# Minibinder mutations against a rhodanese-related sulfurtransferase

The target is a rhodanese-related sulfurtransferase from Anaerobacillus arseniciselenatis.

Target sequence: MLHKKISWIQSWHHIQQKEKQNGGVFLETTDSLIWKVKISIQNTEVENKPFNSIKLNRNKNNWVQCSVGYDEEVSCLCFFGVGGPENLEEIIDIFISWVDRNEMSS

Starting binder sequence: DEKSIERVVAEIEASEEELDKLLALAVKLRPKAREELKEKAKESGKSPEVRVRLYIDYKNNKPFYRLRIFIVER

Predicted starting complex, target first:
């Protein structure tokens, strides 16, 4: 299931991309037990879509923060998700939910 | 004043069907890699951080996944 969600994001990003000059899709974990997700959204359908920042803190191993903002390292607008060791799939779900526009069924 | 230096110490490629195993491996390898690198870092006097990064590539119109393990020294 998680691998299919990650593949969905890659396929979405690949289709949306008009210019390949930015950072793409990255997932990173460290020995500090943090998951970090960065997805370039500039020149995609969600570039101007509002994102309500998310901060959820349940315990030391179960927390997530998600936001959209400009990333100076890659010079483009990005989705950022950071979370605890248990929260990778949750970060992915937050992004897909935001992008998928499920409420626009009509 | 010293900039961080990233050194790739391992790379694994996987197909989409293998991605769950690759992610599980990434989680398992964080603490083991840190312990092994800490011992080597004591000899060099450095304090390494281990990062595991998943890159998504495209080959023959299909997603391909590459896991890299980095040592970051500061």
């Amino acid at each position: 299931m998680l691998h299919k969600k990650i593949s969905w994001i890659q396929s979405w990003h690949h289709i949306q991309q008009k210019e390949k000059q930015n950072g793409g899709v990255f997932l990173e974990t460290t020995d500090s037990l943090i998951w970090k997700v960065k997805i370039s959204i500039q020149n995609t359908e969600v570039e101007n879509k509002p994102f309500n920042s998310i901060k959820l803190n349940r315990n030391k191993n179960n927390w997530v923060q998600c936001s959209v903002g400009y990333d100076e390292e890659v010079s483009c607008l990005c989705f950022f998700g950071v979370g605890g060791p248990e929260n990778l799939e949750e970060i992915i779900d937050i992004f897909i939910s935001w992008v998928d526009r499920n409420e626009m069924s009509s | 004043d010293e900039k961080s230096i990233e050194r790739v110490v391992a790379e694994i490629e996987a197909s989409e069907e293998e991605l769950d195993k690759l992610l599980a491996l990434a989680v398992k390898l964080r603490p083991k890699a840190r312990e092994e690198l800490k011992e080597k870092a004591k000899e060099s006097g450095k304090s390494p951080e281990v990062r595991v990064r998943l890159y998504i590539d495209y080959k023959n119109n299909k997603p391909f996944y590459r896991l890299r393990i980095f040592i970051v020294e500061r």

Every structure and binding outcome here is a computer prediction, not a measurement.

## Trial 1: p.Arg51His/p.Arg53Tyr

What p.Arg51His/p.Arg53Tyr produces is weaker predicted binding than the starting design. Both arginines sit on the binder's second strand and form salt bridges with target Glu28. Tyrosine is uncharged and histidine mostly so, and losing both charge partners at once may be the cost. The variant has no reliable pose, and the start remains the working design.

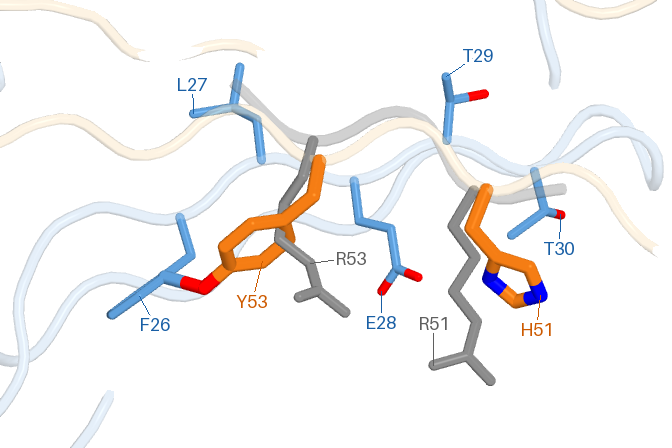
p.Arg51His/p.Arg53Tyr beside target Phe26 to Thr30, with old side chains gray, new ones orange and target residues blue. Here and below, any dashes link polar atoms that lie close in one sampled model; the text follows the consensus of the predictions, so the two can differ.

## Trial 2: p.Arg53Lys/p.Pro63Ala/p.Tyr65Phe

This triple mutation appears to compromise predicted binding. Lysine keeps the charge facing target Glu28. On the binder's third strand, Pro63 only grazes target Ser7 and Gln10, while Tyr65 hydrogen-bonds to Ser7 through a hydroxyl that phenylalanine lacks. With the variant's placement uncertain, no one mutation can be blamed.

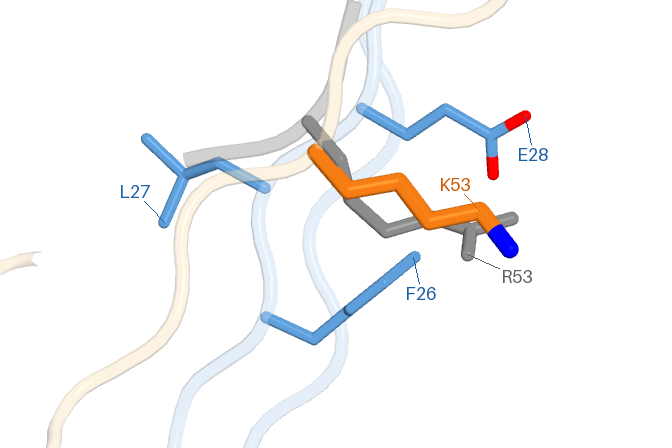
p.Arg53Lys near target Phe26, Leu27 and Glu28.

## Trial 3: p.Arg53Lys/p.Leu54Lys

The p.Arg53Lys/p.Leu54Lys variant is dropped, as it is predicted to bind worse. Binder Leu54 pairs its backbone with target Leu27 and rests against that residue's side chain. Lysine would bring a charge into this hydrophobic contact, a plausible penalty, though no dependable model of the complex shows it.

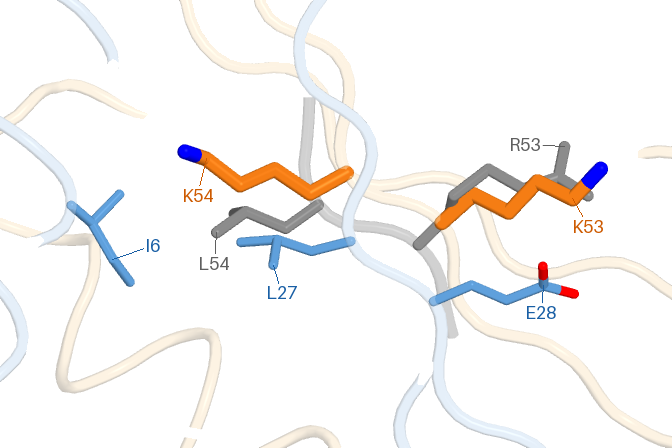
p.Arg53Lys/p.Leu54Lys with target Ile6, Leu27 and Glu28.

## Trial 4: p.Leu19Lys/p.Tyr55Ile

For this binder, p.Leu19Lys/p.Tyr55Ile is expected to hinder binding. Leu19, in the binder's first helix, lies against target His3 and Ile6, whereas Tyr55 on the second strand has no consistent contact. A charge in place of the packed leucine is the likelier culprit, but the new arrangement is unresolved.

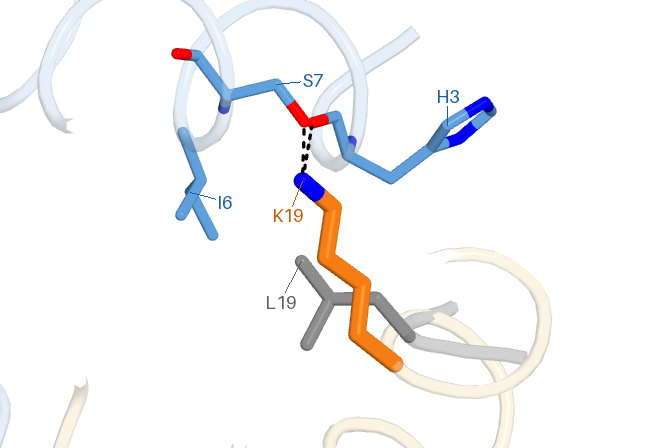
p.Leu19Lys near target His3, Ile6 and Ser7.

## Trial 5: p.Arg34His/p.Tyr65Lys

With p.Arg34His/p.Tyr65Lys, the computed result is weaker binding. Arg34 extends from the binder's first helix to Asp31 in a target loop, and Tyr65 hydrogen-bonds to target Ser7. Histidine shortens the first reach and lysine replaces a rigid ring with a flexible chain. Either could matter, since the variant cannot be placed with confidence.

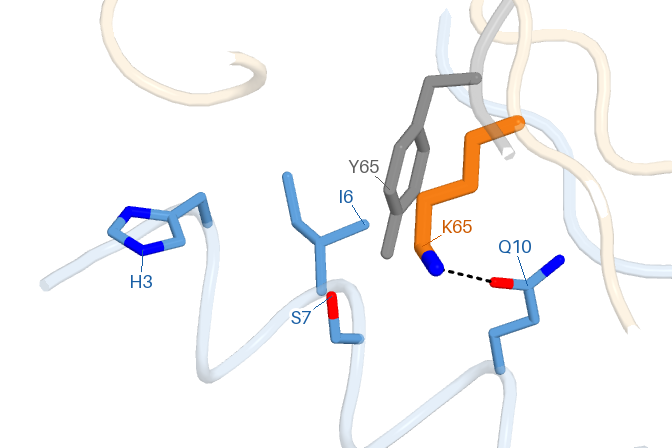
p.Tyr65Lys with target His3, Ile6, Ser7 and Gln10.

## Trial 6: p.Arg30Met/p.Arg53Pro

In the prediction, p.Arg30Met/p.Arg53Pro appears to compromise binding. Helix residue Arg30 of the binder hydrogen-bonds to target Thr29 and leans on Thr29, Thr30 and Leu33. Methionine cannot donate that bond, and proline at 53 may distort the strand that pairs with the target. No trustworthy pose separates these explanations.

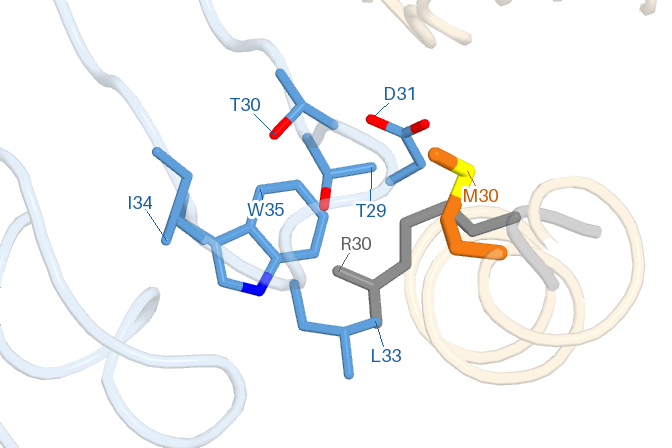
p.Arg30Met near target Thr29, Thr30, Leu33 and Trp35.

## Trial 7: p.Glu49Arg/p.Leu54Phe

The p.Glu49Arg/p.Leu54Phe variant is modelled as a poorer binder and is set aside. Glu49, on the binder's second strand, sits near the like charge of target Asp31, so arginine should in principle suit it. Phenylalanine at 54, however, may crowd target Leu27. The docking is too uncertain to tell whether the charge reversal offers anything.

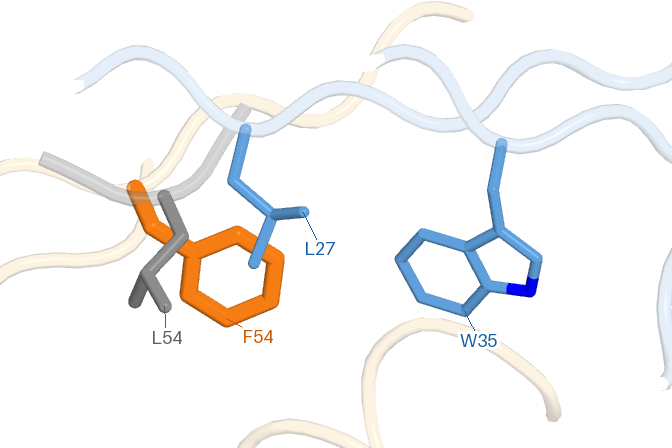
p.Leu54Phe with target Leu27 and Trp35.

## Trial 8: p.Arg30Leu/p.Arg53Tyr

Here p.Arg30Leu/p.Arg53Tyr hinders predicted binding. Leucine cannot reproduce the hydrogen bond from binder Arg30 to target Thr29, nor tyrosine the salt bridge to target Glu28. The complex is again poorly defined. Two unfavorable hydrophobic replacements suggest that position 30 needs its polar tip, although both accompany a mutation at 53.

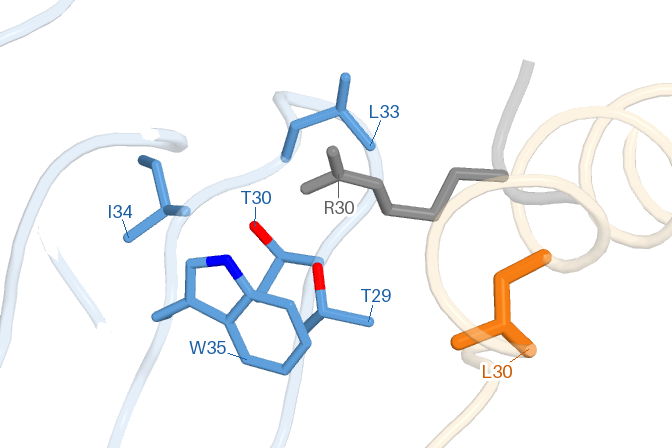
p.Arg30Leu beside target Thr29, Thr30, Leu33 and Trp35.

## Trial 9: p.Arg53Tyr/p.Leu54Ile

What p.Arg53Tyr/p.Leu54Ile yields is weaker modelled binding. Tyrosine puts a bulky ring by target Glu28, and isoleucine branches closer to the backbone than the leucine that meets target Leu27. Shape may matter at either position, but without a credible pose that remains a guess. The working design is still the start.

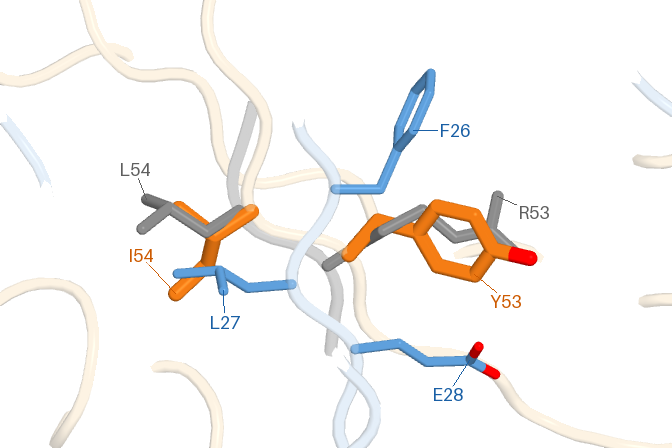
p.Arg53Tyr/p.Leu54Ile across from target Phe26, Leu27 and Glu28.

## Trial 10: p.Glu16Lys/p.Ile56Leu

The pair p.Glu16Lys/p.Ile56Leu appears to boost predicted binding and becomes the working design. On the binder's second strand, Leu56 keeps isoleucine's contacts with target Gln10 and Val25, reaches Ile6 as well, and adds backbone pairing with Val25. Target Gln10 gains hydrogen bonds to binder Tyr65 and to the backbones of Asp57 and Phe64.

Loop residue Lys16 merely brushes target Ser7, giving up glutamate's hydrogen bond there and its contact with His3. Binder Arg51 also loses its salt bridge to Glu28. The longer strand pairing and the bonds around Gln10 plausibly outweigh these losses, though neither mutation is tested alone.

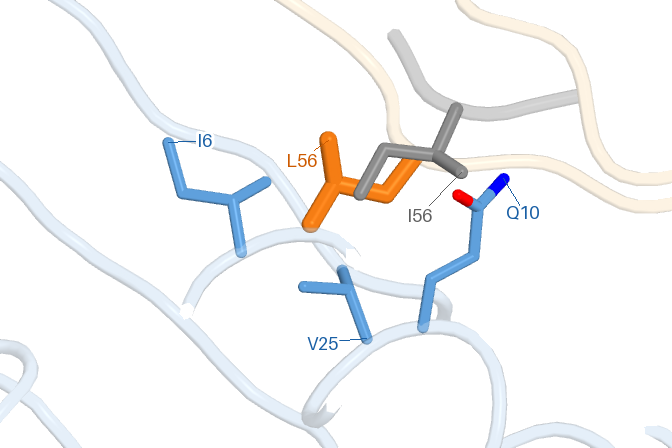
p.Ile56Leu among target Ile6, Gln10 and Val25.

## Trial 11: p.Arg30Pro/p.Leu56Asn

The p.Arg30Pro/p.Leu56Asn variant is dropped, with far worse predicted binding than the working design. Proline removes the side chain that bonds to target Thr29 and may disrupt the binder's helix. Asparagine sets a polar amide where leucine meets target Ile6 and Val25. Both are plausible causes, and no convincing bound arrangement emerges.

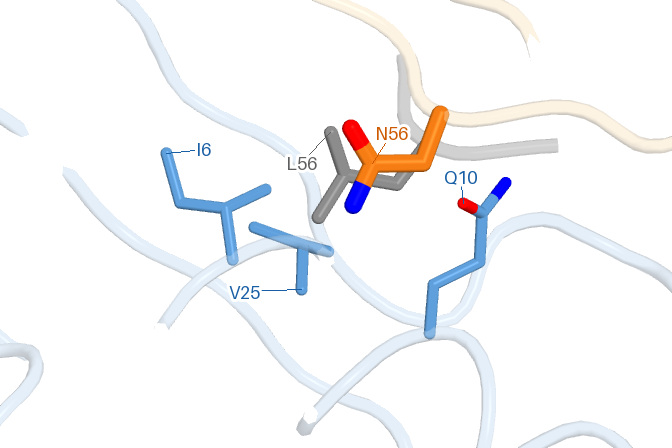
p.Leu56Asn near target Ile6, Gln10 and Val25.

## Trial 12: p.Val52Gln/p.Tyr58Leu

For this binder, p.Val52Gln/p.Tyr58Leu is predicted to hinder binding. On the second strand, Gln52 preserves the backbone pairing with target Thr29 and adds packing there. Leu58 still meets target His14 but misses Gln10, suggesting that tyrosine's ring spans the two better. Binder Asp20, Arg30 and Arg34 also lose interactions with target His3, Thr30 and Asp31, respectively, so the cost may be spread widely.

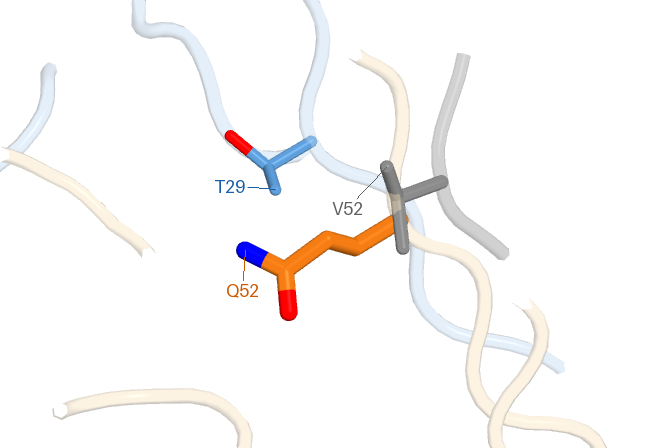
p.Val52Gln beside target Thr29.

## Trial 13: p.Asp20Pro/p.Ala26Leu/p.Asp57Phe

What p.Asp20Pro/p.Ala26Leu/p.Asp57Phe produces is tighter predicted binding, and all three carry forward. In the binder's first helix, Pro20 stays against target His3 without aspartate's hydrogen bond. Leu26 reaches target Trp35, whereas alanine only skimmed Thr29. On the strand, Phe57 retains the backbone hydrogen bond to target Gln10.

Elsewhere, binder Leu23 meets His3, Lys38 forms a salt bridge with target Asp31, and Glu49 packs by that aspartate without the earlier close approach of like charges. Covering Trp35 is an attractive explanation, but the credit cannot be divided.

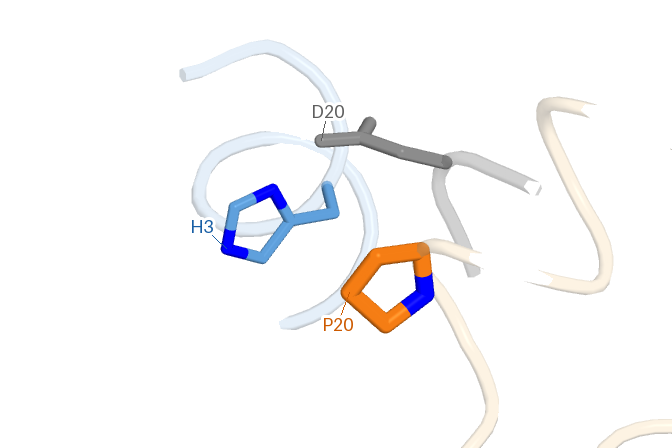
p.Asp20Pro next to target His3.

## Trial 14: p.Pro31Asp/p.Arg53Val

By prediction, p.Pro31Asp/p.Arg53Val appears to boost binding, giving a new working design. Binder helix position 31 has no lasting target contact before or after. Val53 keeps the packing against target Phe26 and Glu28 but surrenders the salt bridge, while binder Arg51 regains its own with Glu28. Binder Val50 and Leu56 add contacts with target Asp31 and Leu27, as Lys38 and Glu49 leave that aspartate and Arg51 leaves Thr30.

Position 53 therefore seems not to need a charge when Arg51 supplies one. Valine's preference for strands may help, as may removing a proline from the helix.

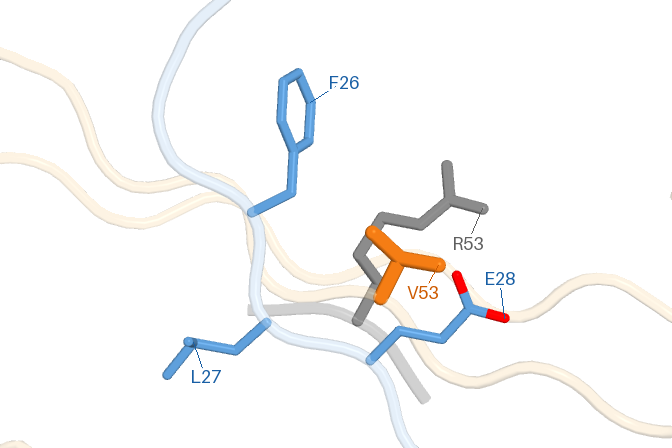
p.Arg53Val facing target Phe26, Leu27 and Glu28.

## Trial 15: p.Arg51Val/p.Leu56His

The p.Arg51Val/p.Leu56His variant is predicted to bind far worse and is discarded. Val51 contacts target Glu28 and Thr30, but leaves Glu28 with no salt bridge. His56 adds hydrogen bonds to target Gln10 and the Gly23 backbone, yet loses Leu27. Binder Phe57 and Tyr58 lose their interactions with Gln10, Asn61 loses a hydrogen bond to target His14, and Glu49 again nears the like charge of target Asp31. Together with the asparagine trial, this suggests that polar groups suit position 56 poorly, even when they find partners.

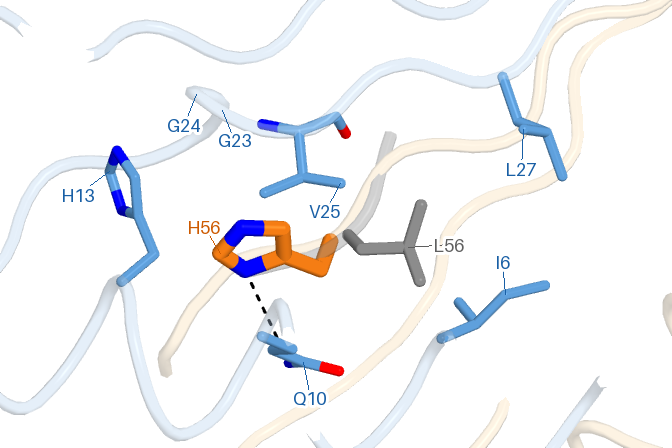
p.Leu56His with target Ile6, Gln10, Gly23, Val25 and Leu27.

## Trial 16: p.Leu19Phe/p.Tyr55Met

In the model, p.Leu19Phe/p.Tyr55Met is about binding-neutral, so the working design stands. Phe19 covers target His3 and Ile6 as leucine does. Binder Tyr55 by now rests on target Phe26, and methionine does likewise, while binder Leu23 picks up target Leu2. Position 19 seems to tolerate another hydrophobic side chain, in contrast to the earlier lysine.

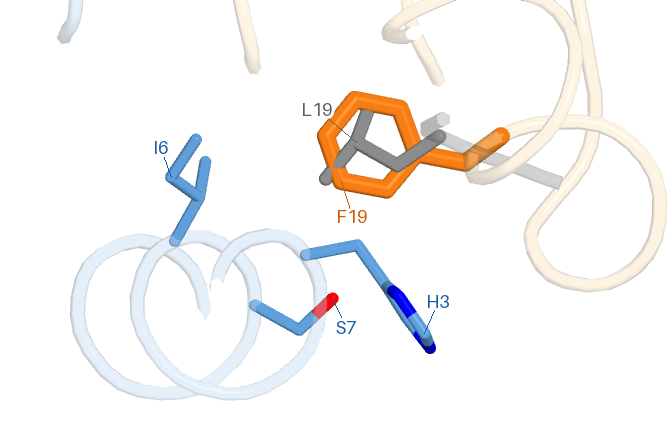
p.Leu19Phe beside target His3, Ile6 and Ser7.

## Trial 17: p.Leu23Val/p.Pro63Asn

What p.Leu23Val/p.Pro63Asn gives is weaker computed binding. Binder Leu23 presses on target Ile6, but the shorter valine makes only glancing contact with Ile6, Trp35 and Leu88. Asn63 sits closer to target Gln10 than proline does. Binder Leu19 shifts from His3 to Ser7, and Tyr55 gains contacts at target Gly23 and Gly24, while Tyr58 leaves Gln10 and Asn61 loses its bond to His14. An underfilled contact at 23 could account for part of the decline.

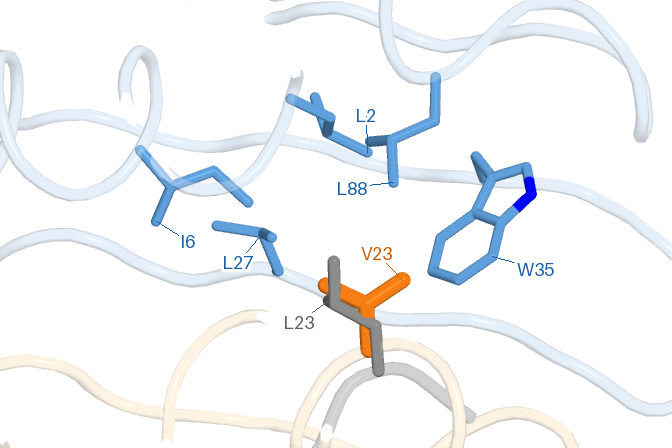
p.Leu23Val among target Leu2, Ile6, Leu27, Trp35 and Leu88.

## Trial 18: p.Tyr55Asp/p.Leu67Val

The pair p.Tyr55Asp/p.Leu67Val appears to boost predicted binding, and both mutations are kept. Asp55 lies against target Phe26 as tyrosine did, and position 67 on the binder's third strand has no regular target contact in either form. Binder Leu56 regains target Ile6, while Tyr65 loses its hydrogen bond to Gln10. These small shifts do not clearly explain the gain.

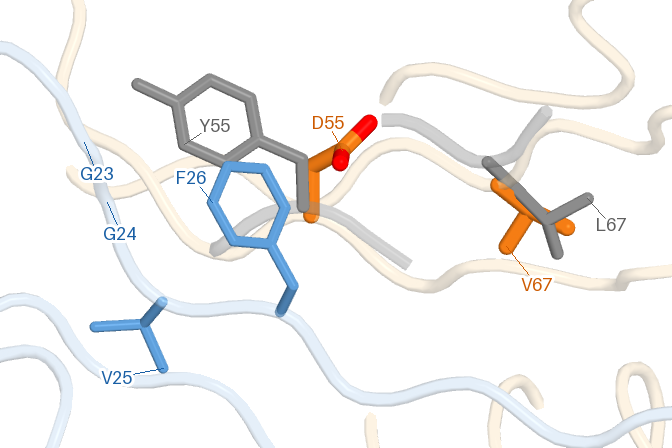
p.Tyr55Asp/p.Leu67Val with target Gly23, Gly24, Val25 and Phe26.

## The resulting design

The best design overall comes from trial 18 and carries p.Glu16Lys/p.Asp20Pro/p.Ala26Leu/p.Pro31Asp/p.Arg53Val/p.Tyr55Asp/p.Ile56Leu/p.Asp57Phe/p.Leu67Val. It is predicted to bind far better than the start, with a confidently modelled interface.

Final binder sequence: DEKSIERVVAEIEASKEELPKLLALLVKLRDKAREELKEKAKESGKSPEVRVVLDLFYKNNKPFYRVRIFIVER

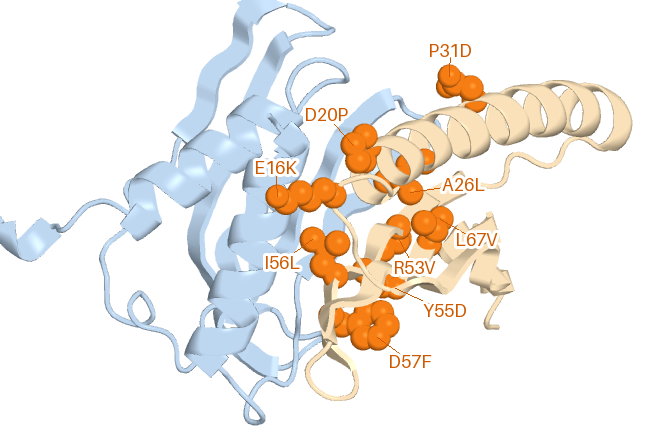
The whole final complex, with the target pale blue, the binder pale orange and side chains that differ from the start as orange spheres.

## What this target wants from a binder

The predictions favor a binder strand whose positions 50, 52, 54 and 56 pair by backbone with target Asp31, Thr29, Leu27 and Val25. Leucine is preferred at 54 and 56, against target Leu27, Ile6 and Val25. Arg51 supplies the charge for target Glu28, letting 53 be a compact valine, while 55 accepts varied side chains. The backbones of 57 and 64 bond to target Gln10, and Tyr58 spans Gln10 and His14.

On the helix, they favor hydrophobic side chains at 19, 23, 26 and 27, covering target Leu2, His3, Ile6 and Trp35, with Pro20 against His3. Arg30 and Arg34 provide long hydrogen-bond donors for target Thr29 and the Asp31 backbone.

Because every trial combines mutations, single-position lessons are inferences. The predictions argue against lysine at 19 or 54, polar residues at 56, smaller side chains at 23 or 58, replacing Arg30, and leaving target Glu28 without a positive partner.